Client: The target is an FHA domain-containing protein from Chloroflexota, possibly just one domain of it: MSEDNMTNQSDRPTELYDPNVHGAGARGGRRKTEVLEPKGPRIIAMLVGVEGAPGVAGHIFRLSTVAGTSIGRDYENDIVLDEPAVSGQHAKVKLDEVEKGRLQFFIQDLASENGTVVNGQKIIKHYLTENDRITLGRATLVFKIIDDTPGA

The starting design is this 75-residue minibinder: SRRKELKKILENFFKFMIKVYGDPEEFFKYKDRIAVDGLNIFRVLDGLPPVKTEEEKKKLLEENKDVIEEALKKQ

How does it sit?

Consultant: Two helices lie against the target's strands. The first covers target Ile44, Met46, Ile60 and Arg62; the second reaches target Val48, Val142, Lys144 and Ile146. Both meet target Asp148 in a loop. All structures and binding effects here are computed, not measured, and may be mistaken.

Client: The first step combines p.Val20Gly and p.Leu45Thr in the binder. Val20 touches target Ile44 and Arg62, while Leu45 touches target Val48, Val50 and Val142. What happens?

Consultant: The pair underperforms the starting design in silico, and no reliable pose emerges. Both replacements remove nonpolar surface, a plausible cost, though their effects can't be separated.

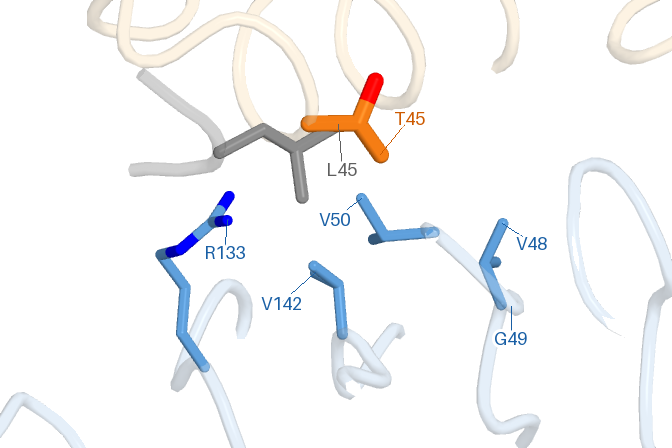
The binder's p.Leu45Thr near target Val48, Val50 and Val142, with the old side chain gray, the new one orange and target residues blue. These views use one predicted model apiece and draw its polar contacts as dashes; some don't hold up in repeat predictions, and the text doesn't count them.

Client: What about p.Tyr21Phe? Binder Tyr21 rests against target Arg42 and Asp148, hydrogen-bonding to the latter.

Consultant: It underperforms by a wide margin in silico, with no dependable pose. Only the hydroxyl is removed, so its bond to the carboxylate probably matters.

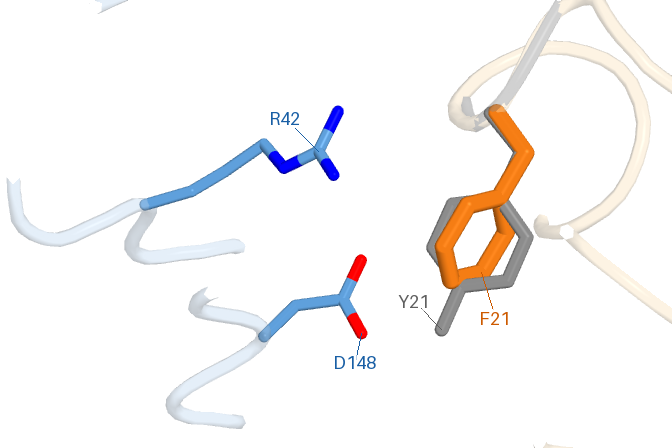
The p.Tyr21Phe variant laid onto the earlier pose, with target Arg42 and Asp148.

Client: And p.Asn12Leu? Binder Asn12 hydrogen-bonds to the backbone of target Gly58.

Consultant: In silico it badly underperforms the incumbent, still the starting design, and its placement is uncertain. Leucine is similar in size but nonpolar, so it may suit that exposed backbone poorly.

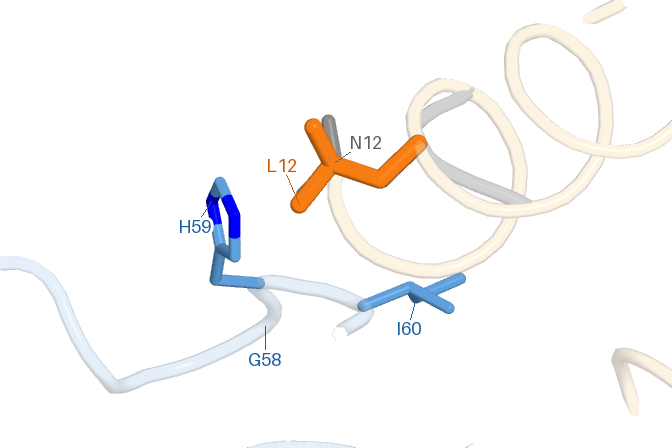
The p.Asn12Leu variant laid onto the earlier pose, with target Gly58, His59 and Ile60.

Client: Next come p.Ile9Ala and p.Arg33Thr. Binder Ile9 grazes target Gly58, and Arg33 forms a salt bridge with target Asp148.

Consultant: Together they greatly underperform in silico, leaving no trustworthy pose. Threonine can't form that salt bridge, but the smaller residue at binder position 9 could also contribute.

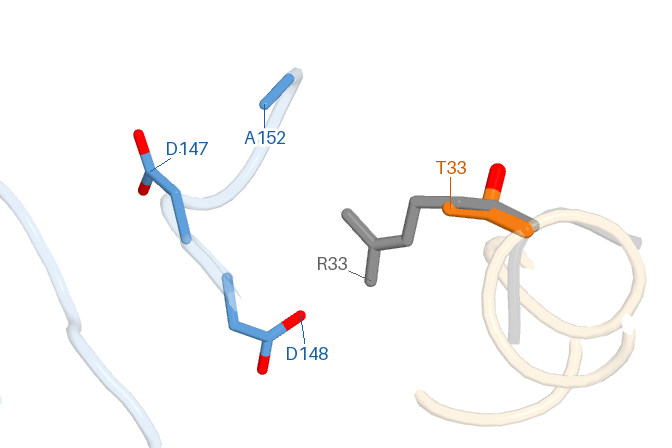
The p.Arg33Thr variant laid onto the earlier pose, with target Asp147 and Asp148.

Client: Suppose p.Ile9Ala, beside target Gly58, goes with p.Val20Phe, where valine meets target Ile44 and Arg62?

Consultant: That combination heavily underperforms in silico and can't be placed with confidence. A ring might crowd the valine's site, though the alanine again clouds the cause.

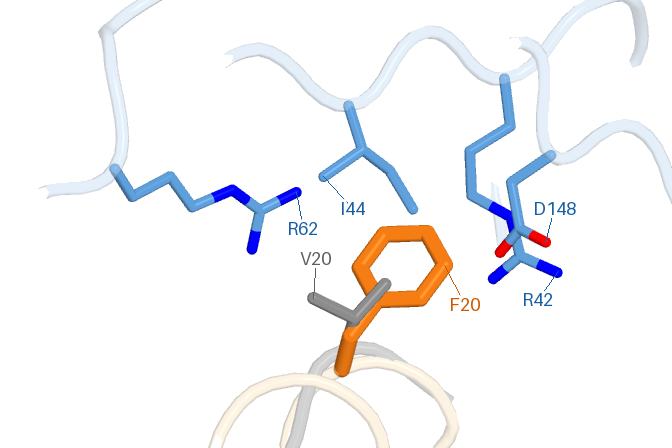
The p.Val20Phe variant laid onto the earlier pose, with target Ile44 and Arg62.

Client: How does p.Val44Met fare? Binder Val44, in the second helix, touches target Asn131 and Val142.

Consultant: It underperforms in silico. Without a reliable pose I have no contacts to explain why; extra nonpolar length apparently doesn't help here.

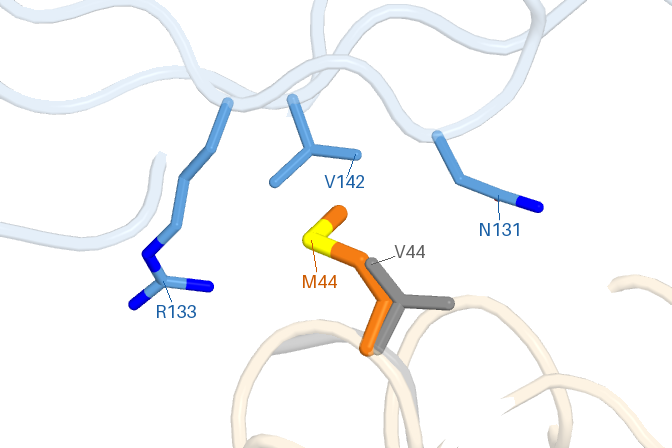
The p.Val44Met variant laid onto the earlier pose, with target Asn131, Arg133 and Val142.

Client: Now take p.Ile9Phe with p.Asp32Glu. Binder Ile9 only brushes target Gly58, and Asp32 has no lasting target contact.

Consultant: This pair outperforms the start in silico and becomes the incumbent. Phe9 lies against target Gly58 and Ile60, while Glu32 still makes no lasting contact. The ring plausibly fills space that isoleucine leaves open, though neither replacement is tested alone. The gain comes despite binder Asn12 losing its backbone hydrogen bond and Tyr21 its packing against target Arg42.

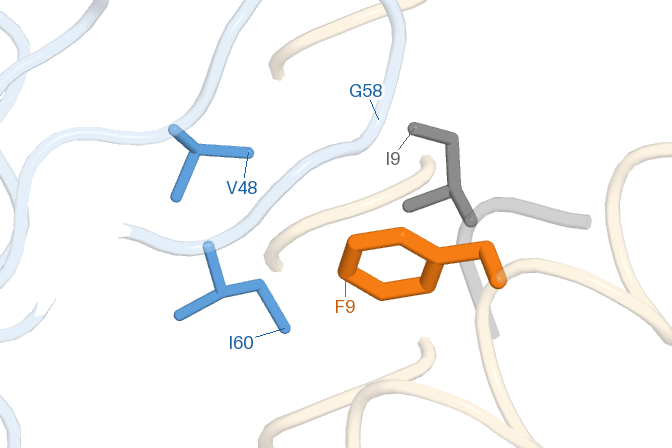
The p.Ile9Phe replacement with target Val48, Gly58 and Ile60.

Client: On that incumbent, what do p.Asn12Lys and p.Arg33Leu do? Binder Asn12 now just skims target Ile60, and Arg33 still pairs with target Asp148.

Consultant: They underperform severely in silico, with no credible pose. Leucine forfeits the salt bridge, and lysine puts a long, charged chain near the target's strand. Either could be responsible.

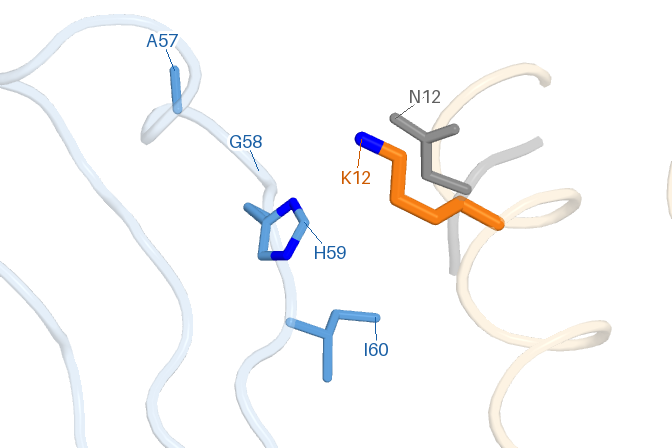
The p.Asn12Lys replacement with target Gly58, His59 and Ile60.

Client: And p.Phe9Trp with p.Asn12Leu? Binder Phe9 covers target Gly58 and Ile60, and Asn12 lightly touches that same isoleucine.

Consultant: The variant substantially underperforms the incumbent in silico, and its pose is unresolved. This leucine is already costly alone in the starting design, so we learn little about tryptophan.

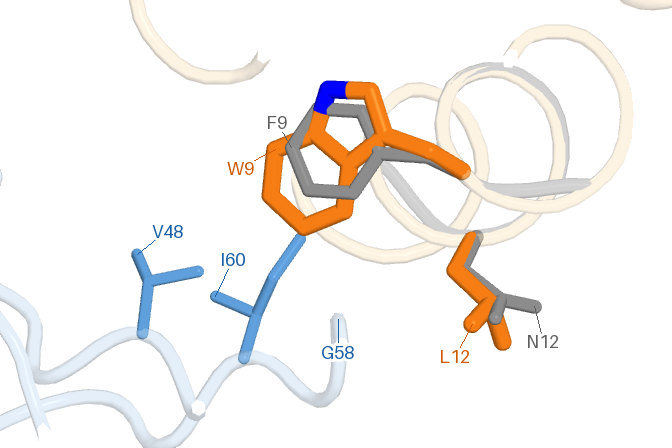
The p.Phe9Trp and p.Asn12Leu variant laid onto the earlier pose, with target Val48, Gly58 and Ile60.

Client: Another step joins p.Phe16Met and p.Asp37Lys. Binder Phe16 contacts target Ile44, Met46, Ile60 and Arg62; Asp37 lies against target Ile146.

Consultant: In silico these outperform the incumbent, so both carry forward. The pose shifts, with Met16 keeping the ring's partners. Lys37 touches target Ile146 and Asp148 and hydrogen-bonds to the backbone of target Asp147. Binder Asn12 regains its bond to target Gly58 and Met17 reaches target Asp148, while binder Ile41 leaves target Val48. A positive charge probably suits this acidic stretch, and flexible methionine may help the helix settle, but the credit can't be divided.

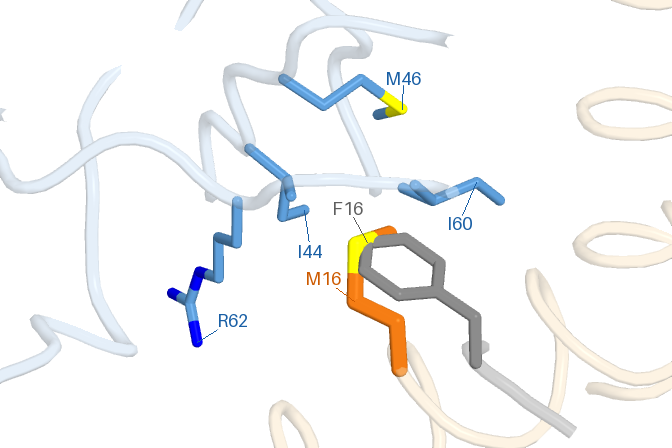
The p.Phe16Met replacement with target Ile44, Met46, Ile60 and Arg62.

Client: What about p.Asn12Arg with p.Lys37Arg? Binder Asn12 bonds to target Gly58 and touches Ile60; Lys37 has the contacts you just described.

Consultant: The two arginines underperform sharply in silico. Both backbone hydrogen bonds survive, but Arg12 packs against target Gly58 instead of Ile60, and Arg37 no longer touches target Asp148. Keeping those bonds seems insufficient.

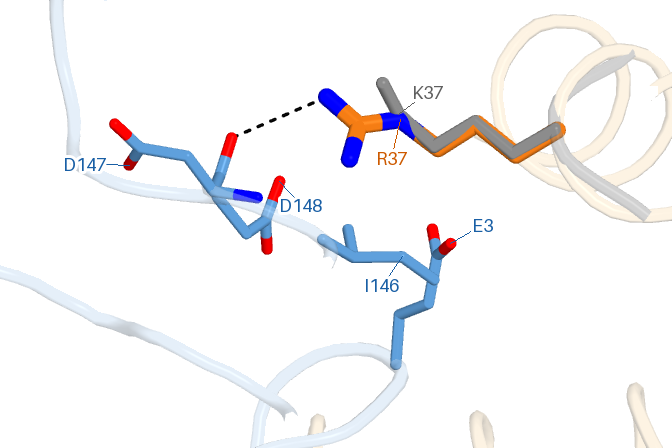
The p.Lys37Arg replacement, with the old binder laid onto the new pose, near target Ile146, Asp147 and Asp148.

Client: Then p.Phe13Tyr and p.Leu45Ile? Binder Phe13 sits on target Met46, Ile60 and Ile146, and Leu45 on target Val48 and Val142.

Consultant: In silico the result underperforms the incumbent. Tyr13 loses target Met46, although Ile45 adds target Val50. Binder Ile41 trades target Met46 for Ile146, and binder Lys37 loses target Asp148. A hydroxyl may be unwelcome in this greasy patch, but isoleucine's different branching could matter too.

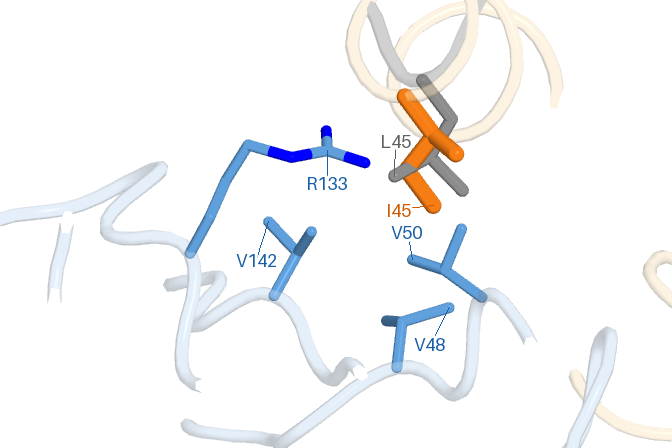
The p.Leu45Ile replacement with target Val48, Val50 and Val142.

Client: How about p.Val44Glu? In the incumbent, binder Val44 makes only glancing contact with target Asn131 and Lys144.

Consultant: It outperforms in silico and takes over as incumbent. Glu44 forms a salt bridge with target Lys144, and binder Ile41 gains contact with target Ile146. The bridge, which methionine couldn't offer, likely outweighs repulsion from nearby target Glu130.

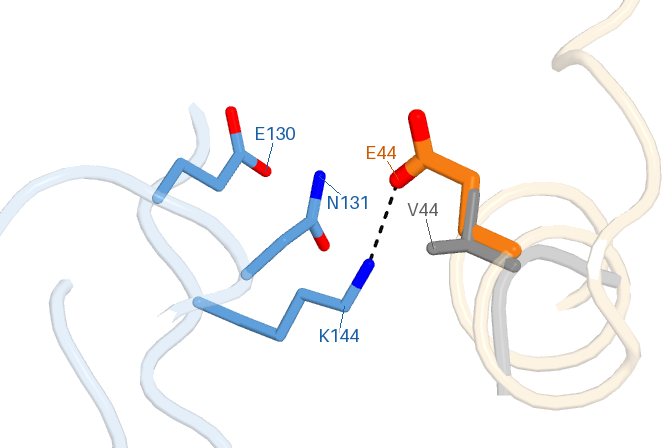
The p.Val44Glu replacement with target Glu130, Asn131 and Lys144.

Client: Consider p.Asn12Arg with p.Leu48Glu. Binder Asn12 still engages target Gly58 and Ile60, while Leu48, in a loop, has no persistent target contact.

Consultant: This step underperforms by a long way in silico. Arg12 keeps the hydrogen bond and packs against both target residues; Glu48 stays out of steady contact. Target Val48 loses binder Phe9 and gains binder Leu45. Those changes don't settle the cause.

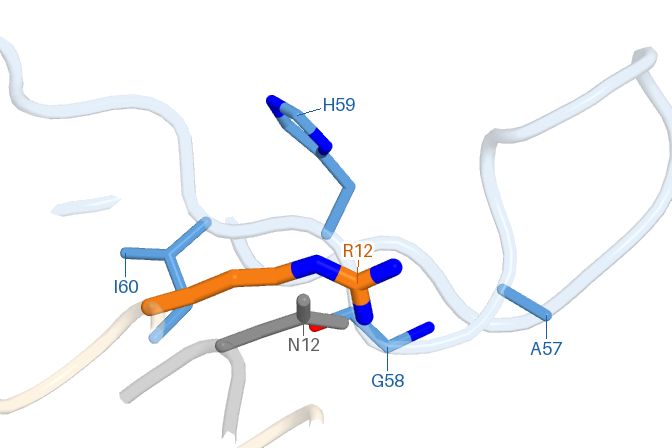
The p.Asn12Arg replacement with target Ala57, Gly58 and Ile60.

Client: And p.Asn12Arg alone, replacing that same asparagine at target Gly58 and Ile60?

Consultant: By itself it greatly underperforms in silico. Arg12 holds the backbone bond and touches target His59 and Ile60. Target Val48 again exchanges binder Phe9 for Leu45, and binder Val20 loses target Arg62. Arginine's bulk may disturb how the first helix sits. Taken with leucine and lysine, this suggests the site prefers something both compact and polar.

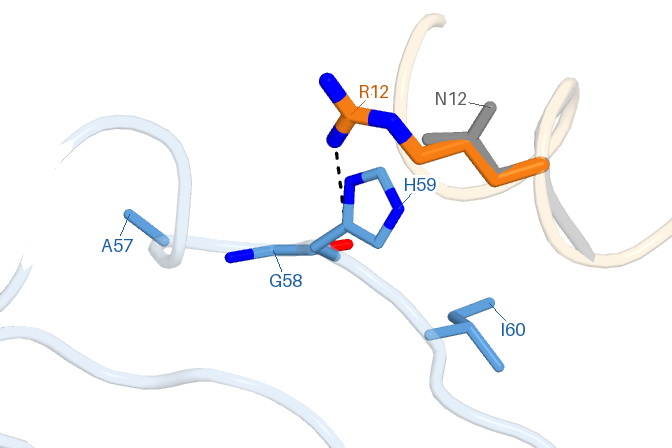
The p.Asn12Arg replacement, with the old binder laid onto the new pose, near target Gly58, His59 and Ile60.

Client: What does p.Val20Gln do? Binder Val20 lies against target Ile44 and Arg62.

Consultant: Glutamine underperforms valine in silico. It keeps target Ile44 and hydrogen-bonds to target Arg62, but binder Tyr21 loses its packing against target Arg42, and binder Lys37 against target Asp148. A snug, modest nonpolar residue seems preferable, which also fits the glycine and phenylalanine pairings.

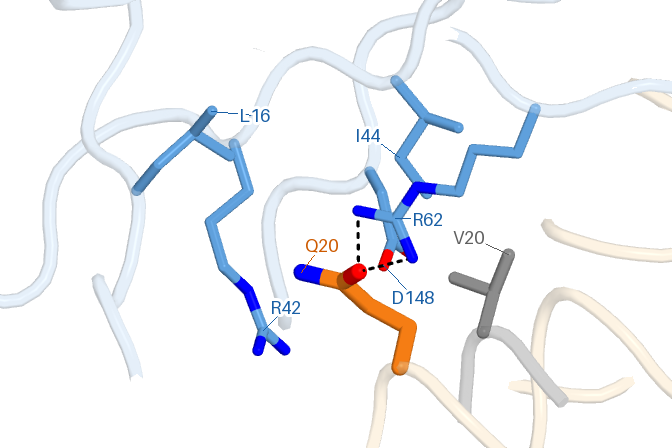
The p.Val20Gln replacement with target Arg42, Ile44 and Arg62.

Client: And p.Arg33Met? Binder Arg33 has its salt bridge with target Asp148, but also sits near the like charge of target Arg42.

Consultant: The variant strongly underperforms in silico. Met33 merely brushes target Thr149, and again binder Tyr21 and Lys37 lose their packing against target Arg42 and Asp148, respectively. The salt bridge appears to be worth more than relief from repulsion, consistent with the threonine and leucine variants.

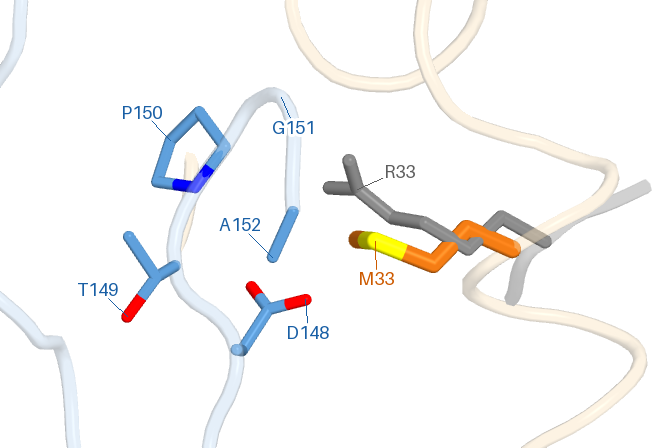
The p.Arg33Met replacement with target Asp148 and Thr149.

Client: Which design comes out best overall?

Consultant: The one carrying p.Ile9Phe, p.Phe16Met, p.Asp32Glu, p.Asp37Lys and p.Val44Glu. It far outperforms the start in silico, with a confidently predicted interface: SRRKELKKFLENFFKMMIKVYGDPEEFFKYKERIAVKGLNIFRELDGLPPVKTEEEKKKLLEENKDVIEEALKKQ

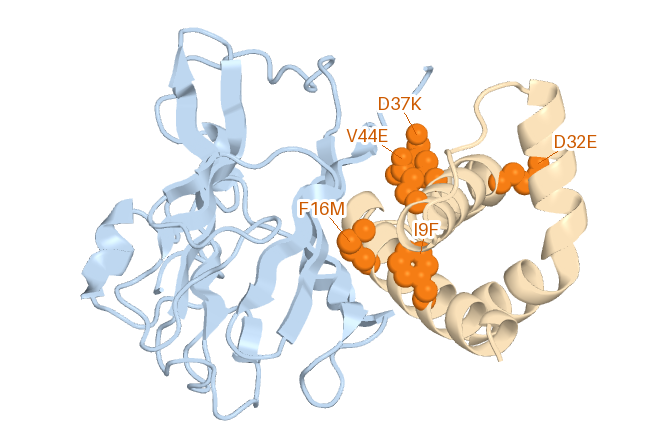
The whole final complex, with the target pale blue, the binder pale orange and side chains that differ from the start as orange spheres.

Client: So what does this target want from a binder?

Consultant: The predictions favor a nonpolar center with well-matched polar edges. Binder Phe9, Phe13, Met16, Met17, Val20, Ile41 and Leu45 cover the strand face formed by target Ile44, Met46, Val48, Ile60, Val142 and Ile146. Support for Phe9, Met16 and Lys37 comes from paired replacements, so it is less direct.

At the edges, they favor compact Asn12 against the backbone of target Gly58, and an acid at binder position 44 facing target Lys144. Around target Asp147 and Asp148, they favor the hydroxyl of binder Tyr21 and the positive charges of Arg33 and Lys37.

For predicted binding, avoid long or greasy side chains at binder position 12, losing the hydroxyl at 21 or the charge at 33, glutamine at 20 and methionine at 44. Be wary of adding polar groups to the center: even a new hydrogen bond can accompany a poorer prediction when neighboring contacts slip.